# Side-chain requirements of a nanobody designed against a cupin domain-containing protein

Target, a cupin domain-containing protein: MQRGIIPINQFFELEYRYHDKDMNYKYFNRRFEIYLIGKKGAQKVYILHMDNCDIRPGKWAPHIHRASNVAKKLYFGVTTLNWNEIKENFLAAIIAEIGDTYKADAKKAVVNLLSPKL

Starting nanobody, numbered sequentially rather than by an antibody scheme: EVQLVESGGGLVQAGGSLRLSCAASGFTFSRNTMYWYRQAPGKEREWVAAISANGYAVYADSVKGRFTISRDNSKNTVYLQMNSLKPEDTAVYYCNVDLYYGDYSYTNYWGQGTQVTVSS

The predicted pose of the binder on its target:
């Protein structure tokens, strides 16, 4: 598994986890999870994440989990596997949580996410 | 064993410059985001800057434009160039990494710190 952090600013960061290639997974080269993490001093707080780890039929598409309701998945309204479009949907979810004040910082961090296909 | 060793701190007059270094060992440095924190007397430890494995750097608002974080993966070293220093920059500066050991197990590592004192 490849794991890394893309810093946003003093309050937020992204943590990505790209799993090893799964020969039965056809939509991306690997499964991924990408977390929005809040920081308060040295403490880290999970806010939301995006993943494609559900292998059940009809559940594989990238979707959002929020800390406020972890049981509810929010699927993107598109069926495309375009990484830039997936990143844009993830960015919209981030901005909805952290507000417009940090929109530019969040966008820069999301642009620096490498594709899980690497 | 993971080790982070800071150096380069000292006494400097306001407006001056210092360059901090952090030598890292015991983990794959080139794959990990590195952090600088600082702690002033009587205050909580605060985040100063971070640099991703690929060199993407971000800064606290209080140091933007004055501090530059950089890394040399061939030397397993992260740097903090501090320019236009102010008395409020006086603190112990800490190097930090958060390592992932699988199964959602994480361990945070800190150096011993290096003292920076900025006189007016």
């Amino acid at each position: 598994m490849q794991r890394g952090i893309i810093p946003i600013n003093q309050f937020f960061e992204l943590e990505y986890r790209y799993h090893d290639k799964d020969m039965n997974y056809k939509y991306f080269n690997r499964r991924f999870e990408i977390y929005l993490i809040g920081k308060k001093g040295a403490q880290k707080v999970y806010i939301l994440h995006m993943d494609n780890c559900d292998i059940r039929p009809g559940k594989w598409a990238p979707h959002i989990h929020r800390a406020s309701n972890v049981a509810k998945k929010l699927y993107f309204g598109v069926t495309t596997l375009n990484w830039n479009e997936i990143k844009e949907n993830f960015l919209a979810a981030i901005i909805a949580e952290i507000g417009d004040t940090y929109k530019a910082d969040a966008k820069k961090a999301v642009v620096n996410l490498l594709s899980p296909k690497l | 064993e993971v080790q982070l060793v800071e150096s380069g701190g000292g006494l400097v007059q306001a407006g001056g410059s210092l360059r901090l270094s952090c030598a890292a060992s015991g983990f794959t440095f080139s794959r990990n985001t590195m952090y600088w924190y600082r702690q002033a007397p009587g205050k909580e430890r605060e985040w100063v800057a971070a640099i991703s494995a690929n060199g993407y750097a971000v800064y606290a608002d209080s140091v933007k434009g004055r501090f530059t974080i950089s890394r040399d993966n061939s030397k397993n070293t992260v740097y903090l160039q501090m320019n236009s220093l102010k008395p409020e920059d006086t603190a112990v500066y800490y190097c930090n990494v958060d390592l992932y050991y699988g199964d959602y197990s994480y361990t945070n590592y800190w150096g011993q710190g290096t003292q920076v004192t900025v006189s007016s």

All structures and effects described here were model-based predictions, untested by experiment.

## 1. T33V+T107N

In the starting design, the first baseline, CDR1 Thr33 packed against target Ile5 and hydrogen-bonded to its backbone; CDR3 Thr107 made no steady contact. Predicted binding was, in short, far worse. No reliable complex emerged, possibly because valine lacks threonine's hydroxyl, although the two substitutions were not separated here.

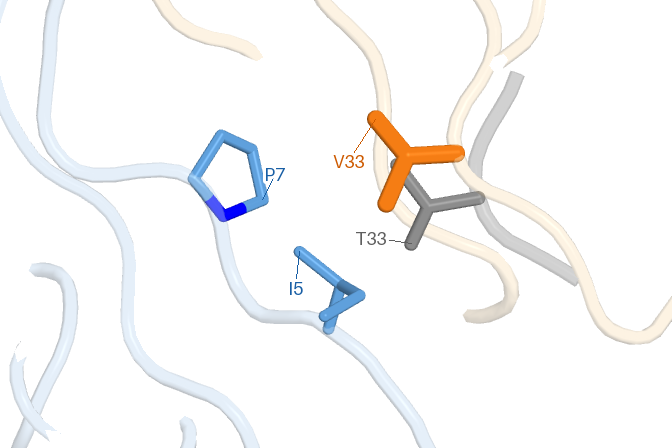
T33V near target Ile5 and Pro7, with the old side chain gray, the new one orange and target residues blue. Throughout, dashed lines are the polar contacts of just the one model drawn; the text follows the consensus of the predictions, so the two can differ.

## 2. Y100L

Tyr100, in CDR3, lay against target Met1 and Arg3. With leucine, modelled binding improved, and this design became the baseline. Leu100 contacted target Arg3, Gly4 and Ile5, while nanobody residues 101 and 102 gained backbone hydrogen bonds to Arg3. The smaller side chain may have let the loop settle against this strand, despite some lost contacts at nanobody Asp98 and Tyr106.

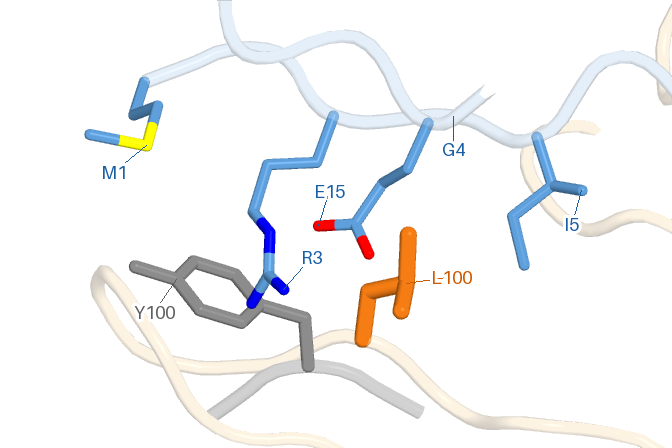
Y100L with target Met1, Arg3, Gly4, Ile5 and Glu15.

## 3. V58A

Val58, in CDR2, rested on target Pro7. The alanine variant was expected to bind more tightly and became the baseline. Ala58 still touched Pro7, and nanobody Tyr35, Tyr37 and Asp61 gained contacts with target Lys44, Ala42 and Gln10, respectively, though Leu100 lost Gly4 and Ile5. Removing bulk probably allowed a slightly different seating.

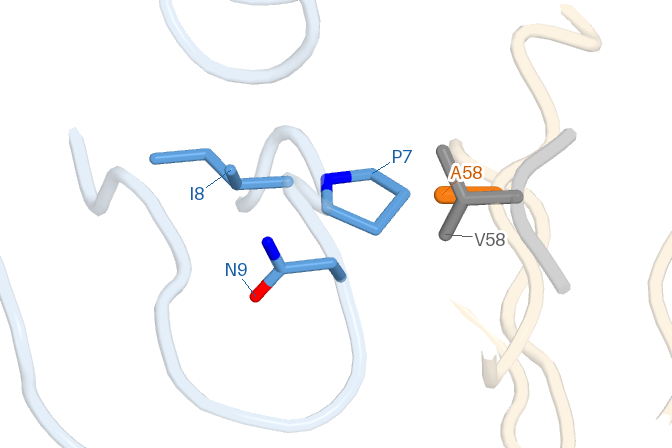
V58A with target Pro7, Ile8 and Asn9.

## 4. Y35N+Y106K

CDR1 Tyr35 hydrogen-bonded to target Glu13 and Lys44, while CDR3 Tyr106 packed against target Arg3 and Glu15 and hydrogen-bonded to Glu15 and Arg17. The prediction was far worse, with no credible pose. Asparagine may have been too short, and lysine would have faced two arginines, but the contributions could not be distinguished.

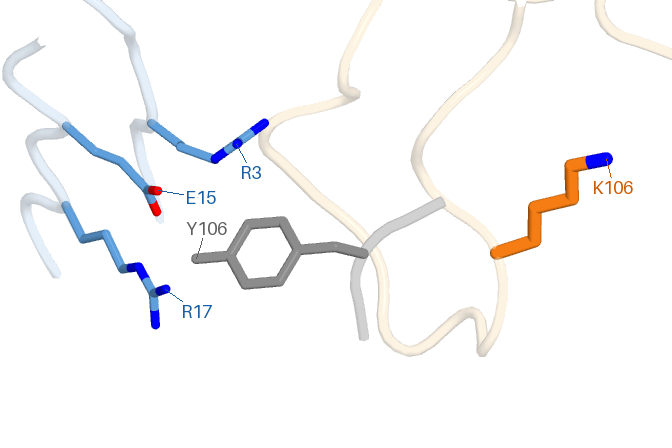
Y106K overlaid on the baseline pose, with target Arg3, Glu15 and Arg17.

## 5. T33V

Here Thr33, the backbone hydrogen-bonding partner of target Ile5, was replaced alone. Computed binding was severely impaired, and the nanobody could not be placed with confidence. Valine nearly matches threonine in shape, which pointed to the hydroxyl as essential. This substitution could also have accounted for design 1.

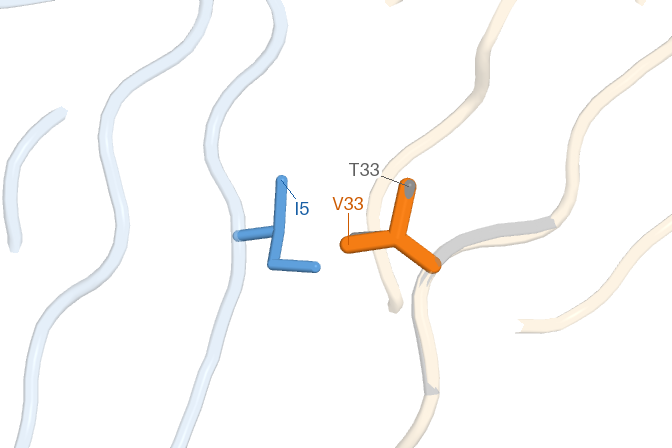
T33V overlaid on the baseline pose, with target Ile5.

## 6. Y56E

CDR2 Tyr56 lay among target Ile6 and Pro7 and the helical residues Lys108, Ala109 and Asn112. Much weaker binding was expected with glutamate, and no dependable complex formed. A carboxylate was probably a poor replacement for a ring on this largely nonpolar patch, even with a lysine nearby.

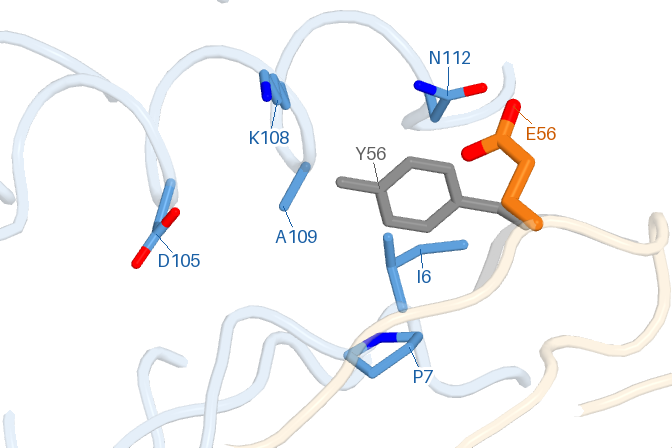
Y56E overlaid on the baseline pose, with target Ile6, Pro7, Lys108, Ala109 and Asn112.

## 7. T33V+L100Y

This design replaced Thr33, on target Ile5, and returned Leu100, on target Arg3, to tyrosine. The modelled result was far worse, without a convincing pose. T33V had done as much alone, so the design showed only that tyrosine did not rescue it.

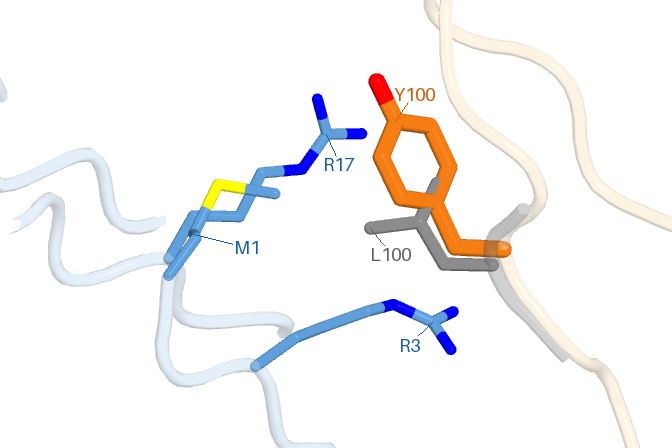
L100Y overlaid on the baseline pose, with target Met1, Arg3 and Arg17.

## 8. D103N+Y104R

In CDR3, Asp103 formed a backbone hydrogen bond with target Arg17, and Tyr104 packed against the same residue. Predicted binding was essentially unchanged, and the baseline was kept. Asn103 only grazed Arg17, and Arg104 brought a like charge close to it. These contacts looked less favorable and did not explain the tolerance.

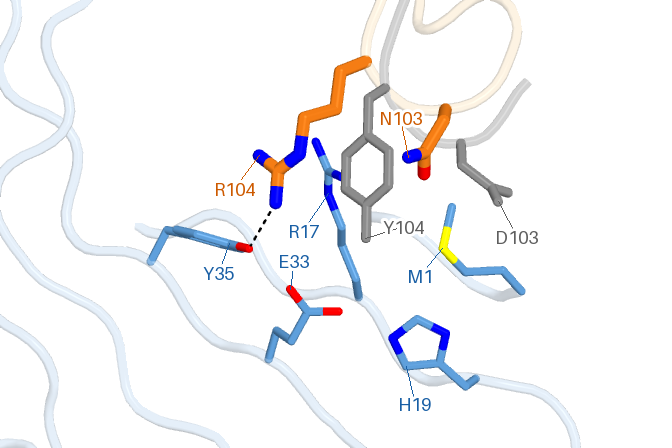
D103N+Y104R with target Met1, Arg17, His19, Glu33 and Tyr35.

## 9. Y106F

Tyr106 packed against target Arg3 and Glu15, with hydrogen bonds to Glu15 and Arg17. The phenylalanine variant was expected to bind far more weakly and had no reliable pose. Only the hydroxyl had been removed, implicating its hydrogen bonds to this charged surface.

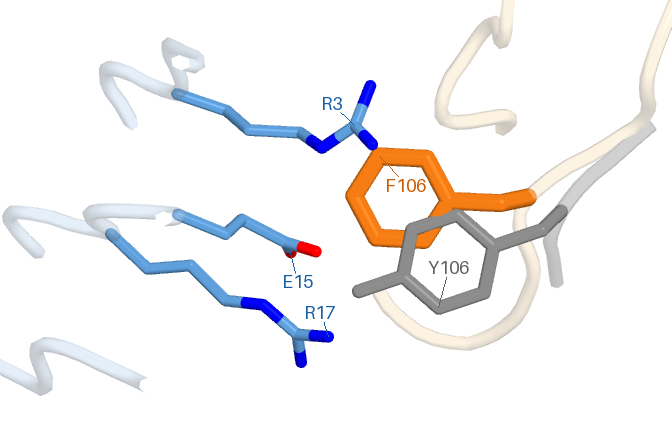
Y106F overlaid on the baseline pose, with target Arg3, Glu15 and Arg17.

## 10. Y106W

The same tyrosine, beside target Arg3, Glu15 and Arg17, became tryptophan. The prediction was much worse, and placement was uncertain. The bulkier indole can donate a hydrogen bond, but presumably could not reproduce the position of the hydroxyl or its ability to both donate and accept.

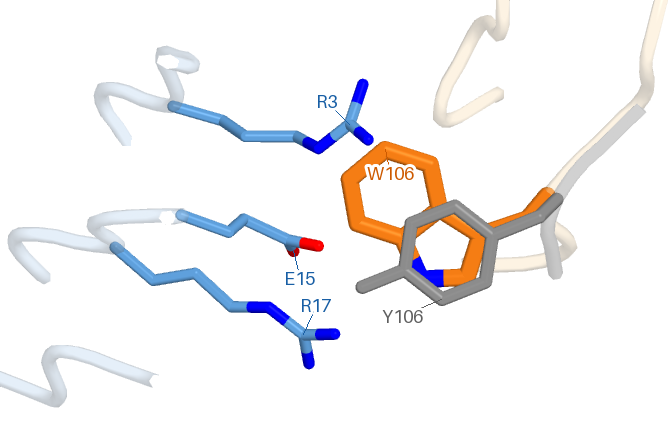
Y106W overlaid on the baseline pose, with target Arg3, Glu15 and Arg17.

## 11. Y56D

Aspartate replaced Tyr56, which bridged target Ile6 and Pro7 and the neighboring helix. Modelled binding deteriorated sharply, leaving no credible complex. Like glutamate, it probably sacrificed ring packing while placing a negative charge near both nonpolar surface and target Asp105.

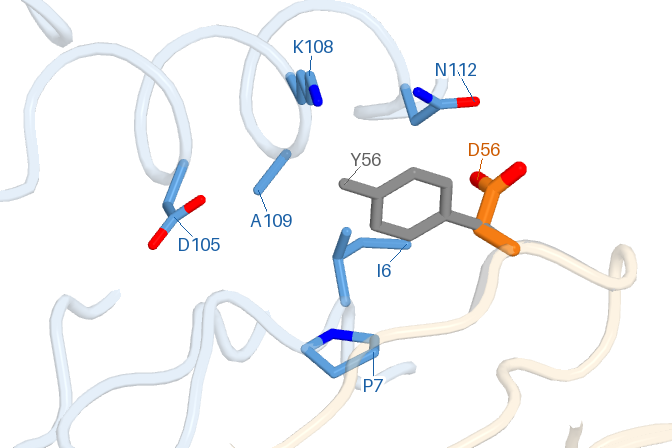
Y56D overlaid on the baseline pose, with target Ile6, Pro7, Asp105, Lys108, Ala109 and Asn112.

## 12. N54W

Asn54, in CDR2, only brushed target Leu114. Weaker binding was expected with tryptophan. Trp54 reached target Ile6, Tyr16 and Leu114, but nanobody Tyr37 lost target Ala42 and Tyr106 lost its hydrogen bond to target Arg17. The added bulk may have shifted the nanobody, costing more elsewhere than it gained locally.

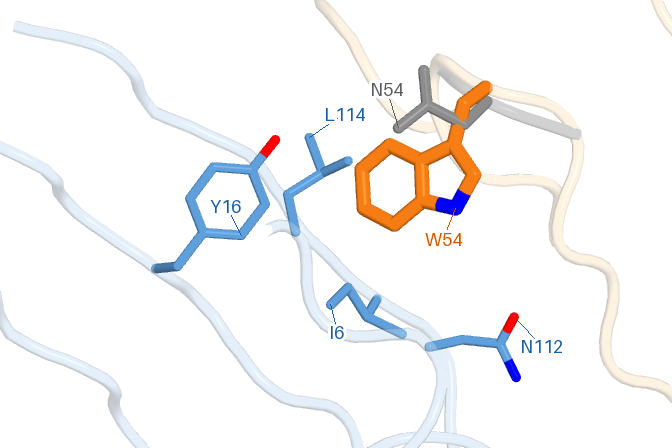
N54W with target Ile6, Tyr16, Asn112 and Leu114.

## 13. Y35G

Glycine replaced Tyr35, the hydrogen-bonding partner of target Glu13 and Lys44. The computed outcome was far worse, with no trustworthy pose. Deleting the side chain would have removed both bonds and probably left a cavity, consistent with a need for tyrosine's reach.

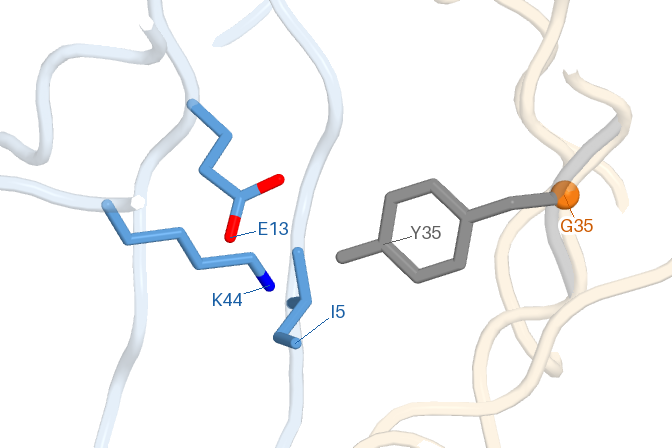
Y35G overlaid on the baseline pose, with target Ile5, Glu13 and Lys44.

## 14. Y56N+L99Q

Tyr56 spanned the target's Ile6–Pro7 strand and adjacent helix, whereas CDR3 Leu99 scarcely touched target Arg3. Predicted binding was impaired. Asn56 retained only target Asn112, Gln99 made no steady contact, and nanobody Tyr37 and Tyr106 lost contacts. Loss of the ring was the likelier cause, though it was not isolated. The surviving pose suggested that a neutral residue was less disruptive here than an acid.

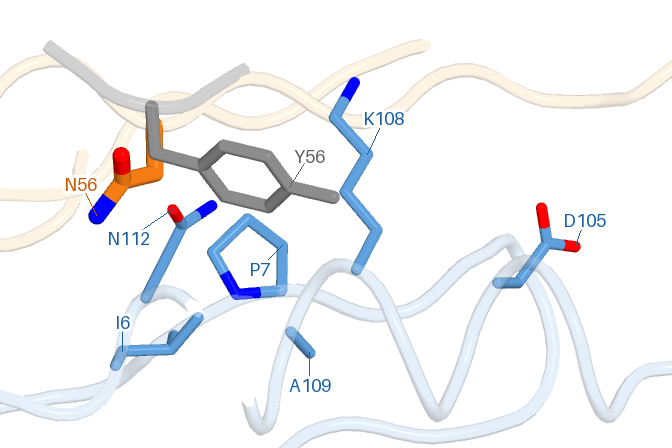
Y56N with target Ile6, Pro7, Lys108, Ala109 and Asn112.

## 15. A58K

Ala58 sat against target Pro7. The lysine variant was expected to bind much more weakly and could not be confidently positioned. Together with the advantage of alanine over valine, this suggested a tight space unsuited to a long, charged side chain.

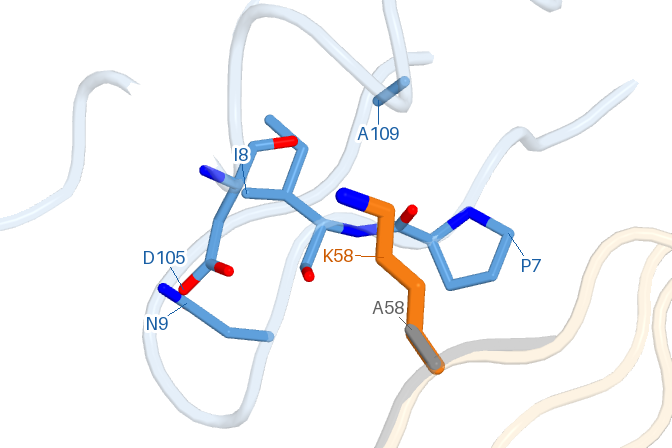
A58K overlaid on the baseline pose, with target Pro7, Ile8, Asn9, Asp105 and Ala109.

## 16. S52I

CDR2 Ser52 lightly touched target Ile5, Ile6 and Pro7. With isoleucine, the prediction was far worse. Ile52 packed against Ile6 and Pro7, and nanobody Tyr56 gained a hydrogen bond to the Pro7 backbone. However, nanobody Thr33, Tyr37 and Tyr106 lost packing on target Ile5, Ala42 and Glu15, respectively, suggesting that the branched side chain acted as a wedge.

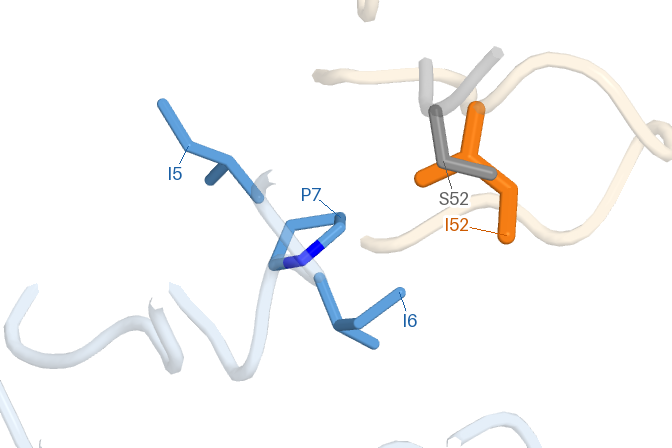
S52I with target Ile5, Ile6 and Pro7.

## 17. D98G

CDR3 Asp98 formed salt bridges with target Arg3 and Lys44 and a backbone hydrogen bond with Arg3. Modelled binding declined with glycine. Gly98 made no steady contact, and nanobody Tyr106 lost its packing on target Glu15 and its bond to Arg17. A polar side chain here may have helped hold the loop in place.

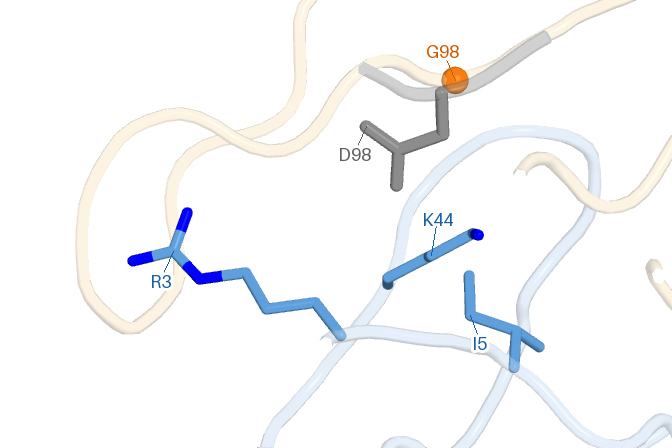
D98G with target Arg3, Ile5 and Lys44.

## 18. R31Y+G102V

CDR1 Arg31 and CDR3 Gly102 made only glancing contact with target Arg3 and Met1, respectively. Far weaker binding was expected, and no reliable pose was found. Such slight contacts did not explain the loss. Valine may have restricted a turn that required glycine, but neither substitution was examined alone.

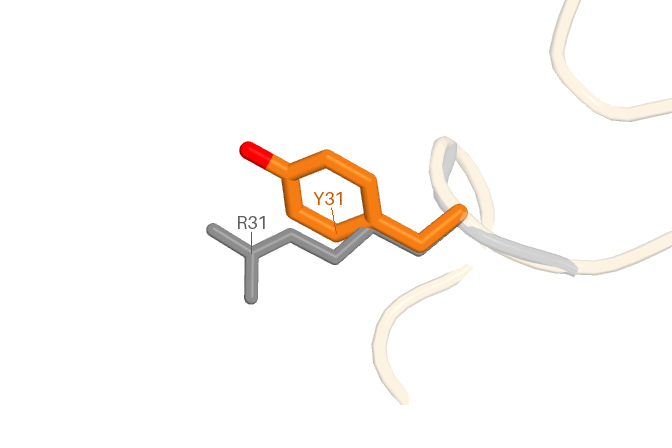
R31Y overlaid on the baseline pose, with no target residue close enough to be drawn.

## 19. D98N+D103N

Asp98 paired with target Arg3 and Lys44, and Asp103 made a backbone hydrogen bond with target Arg17. The predicted result was better, and both substitutions were retained. Asn98 gave up the salt bridges but hydrogen-bonded to Arg3 through both backbone and side chain. Asn103 kept its backbone bond, while nanobody Tyr104 lost its packing on Arg17. Hydrogen bonding without charge apparently sufficed at position 98, perhaps because target Glu13 lay nearby, but neither substitution could be credited alone.

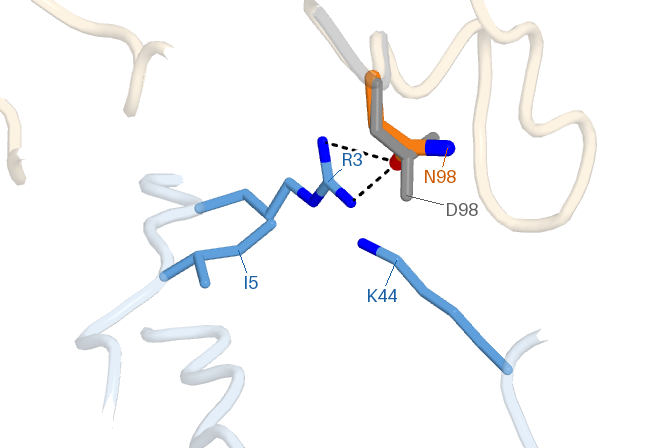
D98N with target Arg3, Ile5 and Lys44.

## What the predictions favored

Design 19 was the best overall. It carried V58A+D98N+Y100L+D103N, had a confidently modelled interface, and was predicted to bind far better than the starting nanobody.

Final sequence: EVQLVESGGGLVQAGGSLRLSCAASGFTFSRNTMYWYRQAPGKEREWVAAISANGYAAYADSVKGRFTISRDNSKNTVYLQMNSLKPEDTAVYYCNVNLLYGNYSYTNYWGQGTQVTVSS

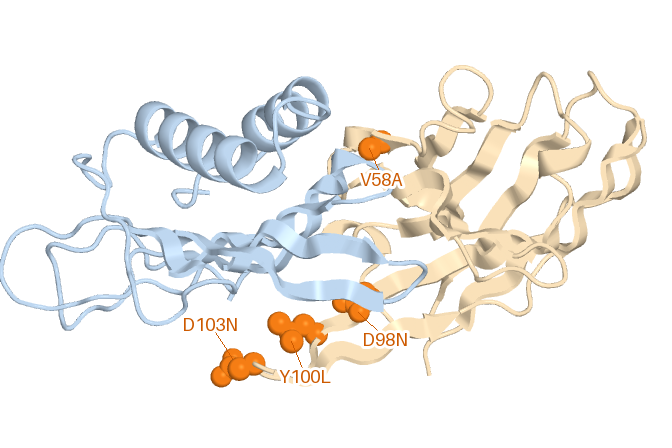
The final complex, with the target pale blue, the nanobody pale orange and the substituted side chains as orange spheres.

The predictions favored an interface carried by nanobody Thr33, Tyr35, Tyr56 and Tyr106. Thr33 appeared to need its hydroxyl for the target Ile5 backbone. Tyr35 and Tyr106 held hydroxyls out to charged target pairs, Glu13 with Lys44 and Glu15 with Arg17, while Tyr56 supplied a broad ring between target Pro7 and the helix.

Around these anchors, the models preferred modest side chains: serine at 52, asparagine at 54, alanine at 58 and leucine at 100. Asparagines at 98 and 103 were favored as a pair. The changes to avoid were removal of an anchoring hydroxyl, an acid at 56, glycine at 98 and added bulk at 52, 54 or 58, where even new hydrophobic contacts at 52 and 54 came at the expense of the wider fit.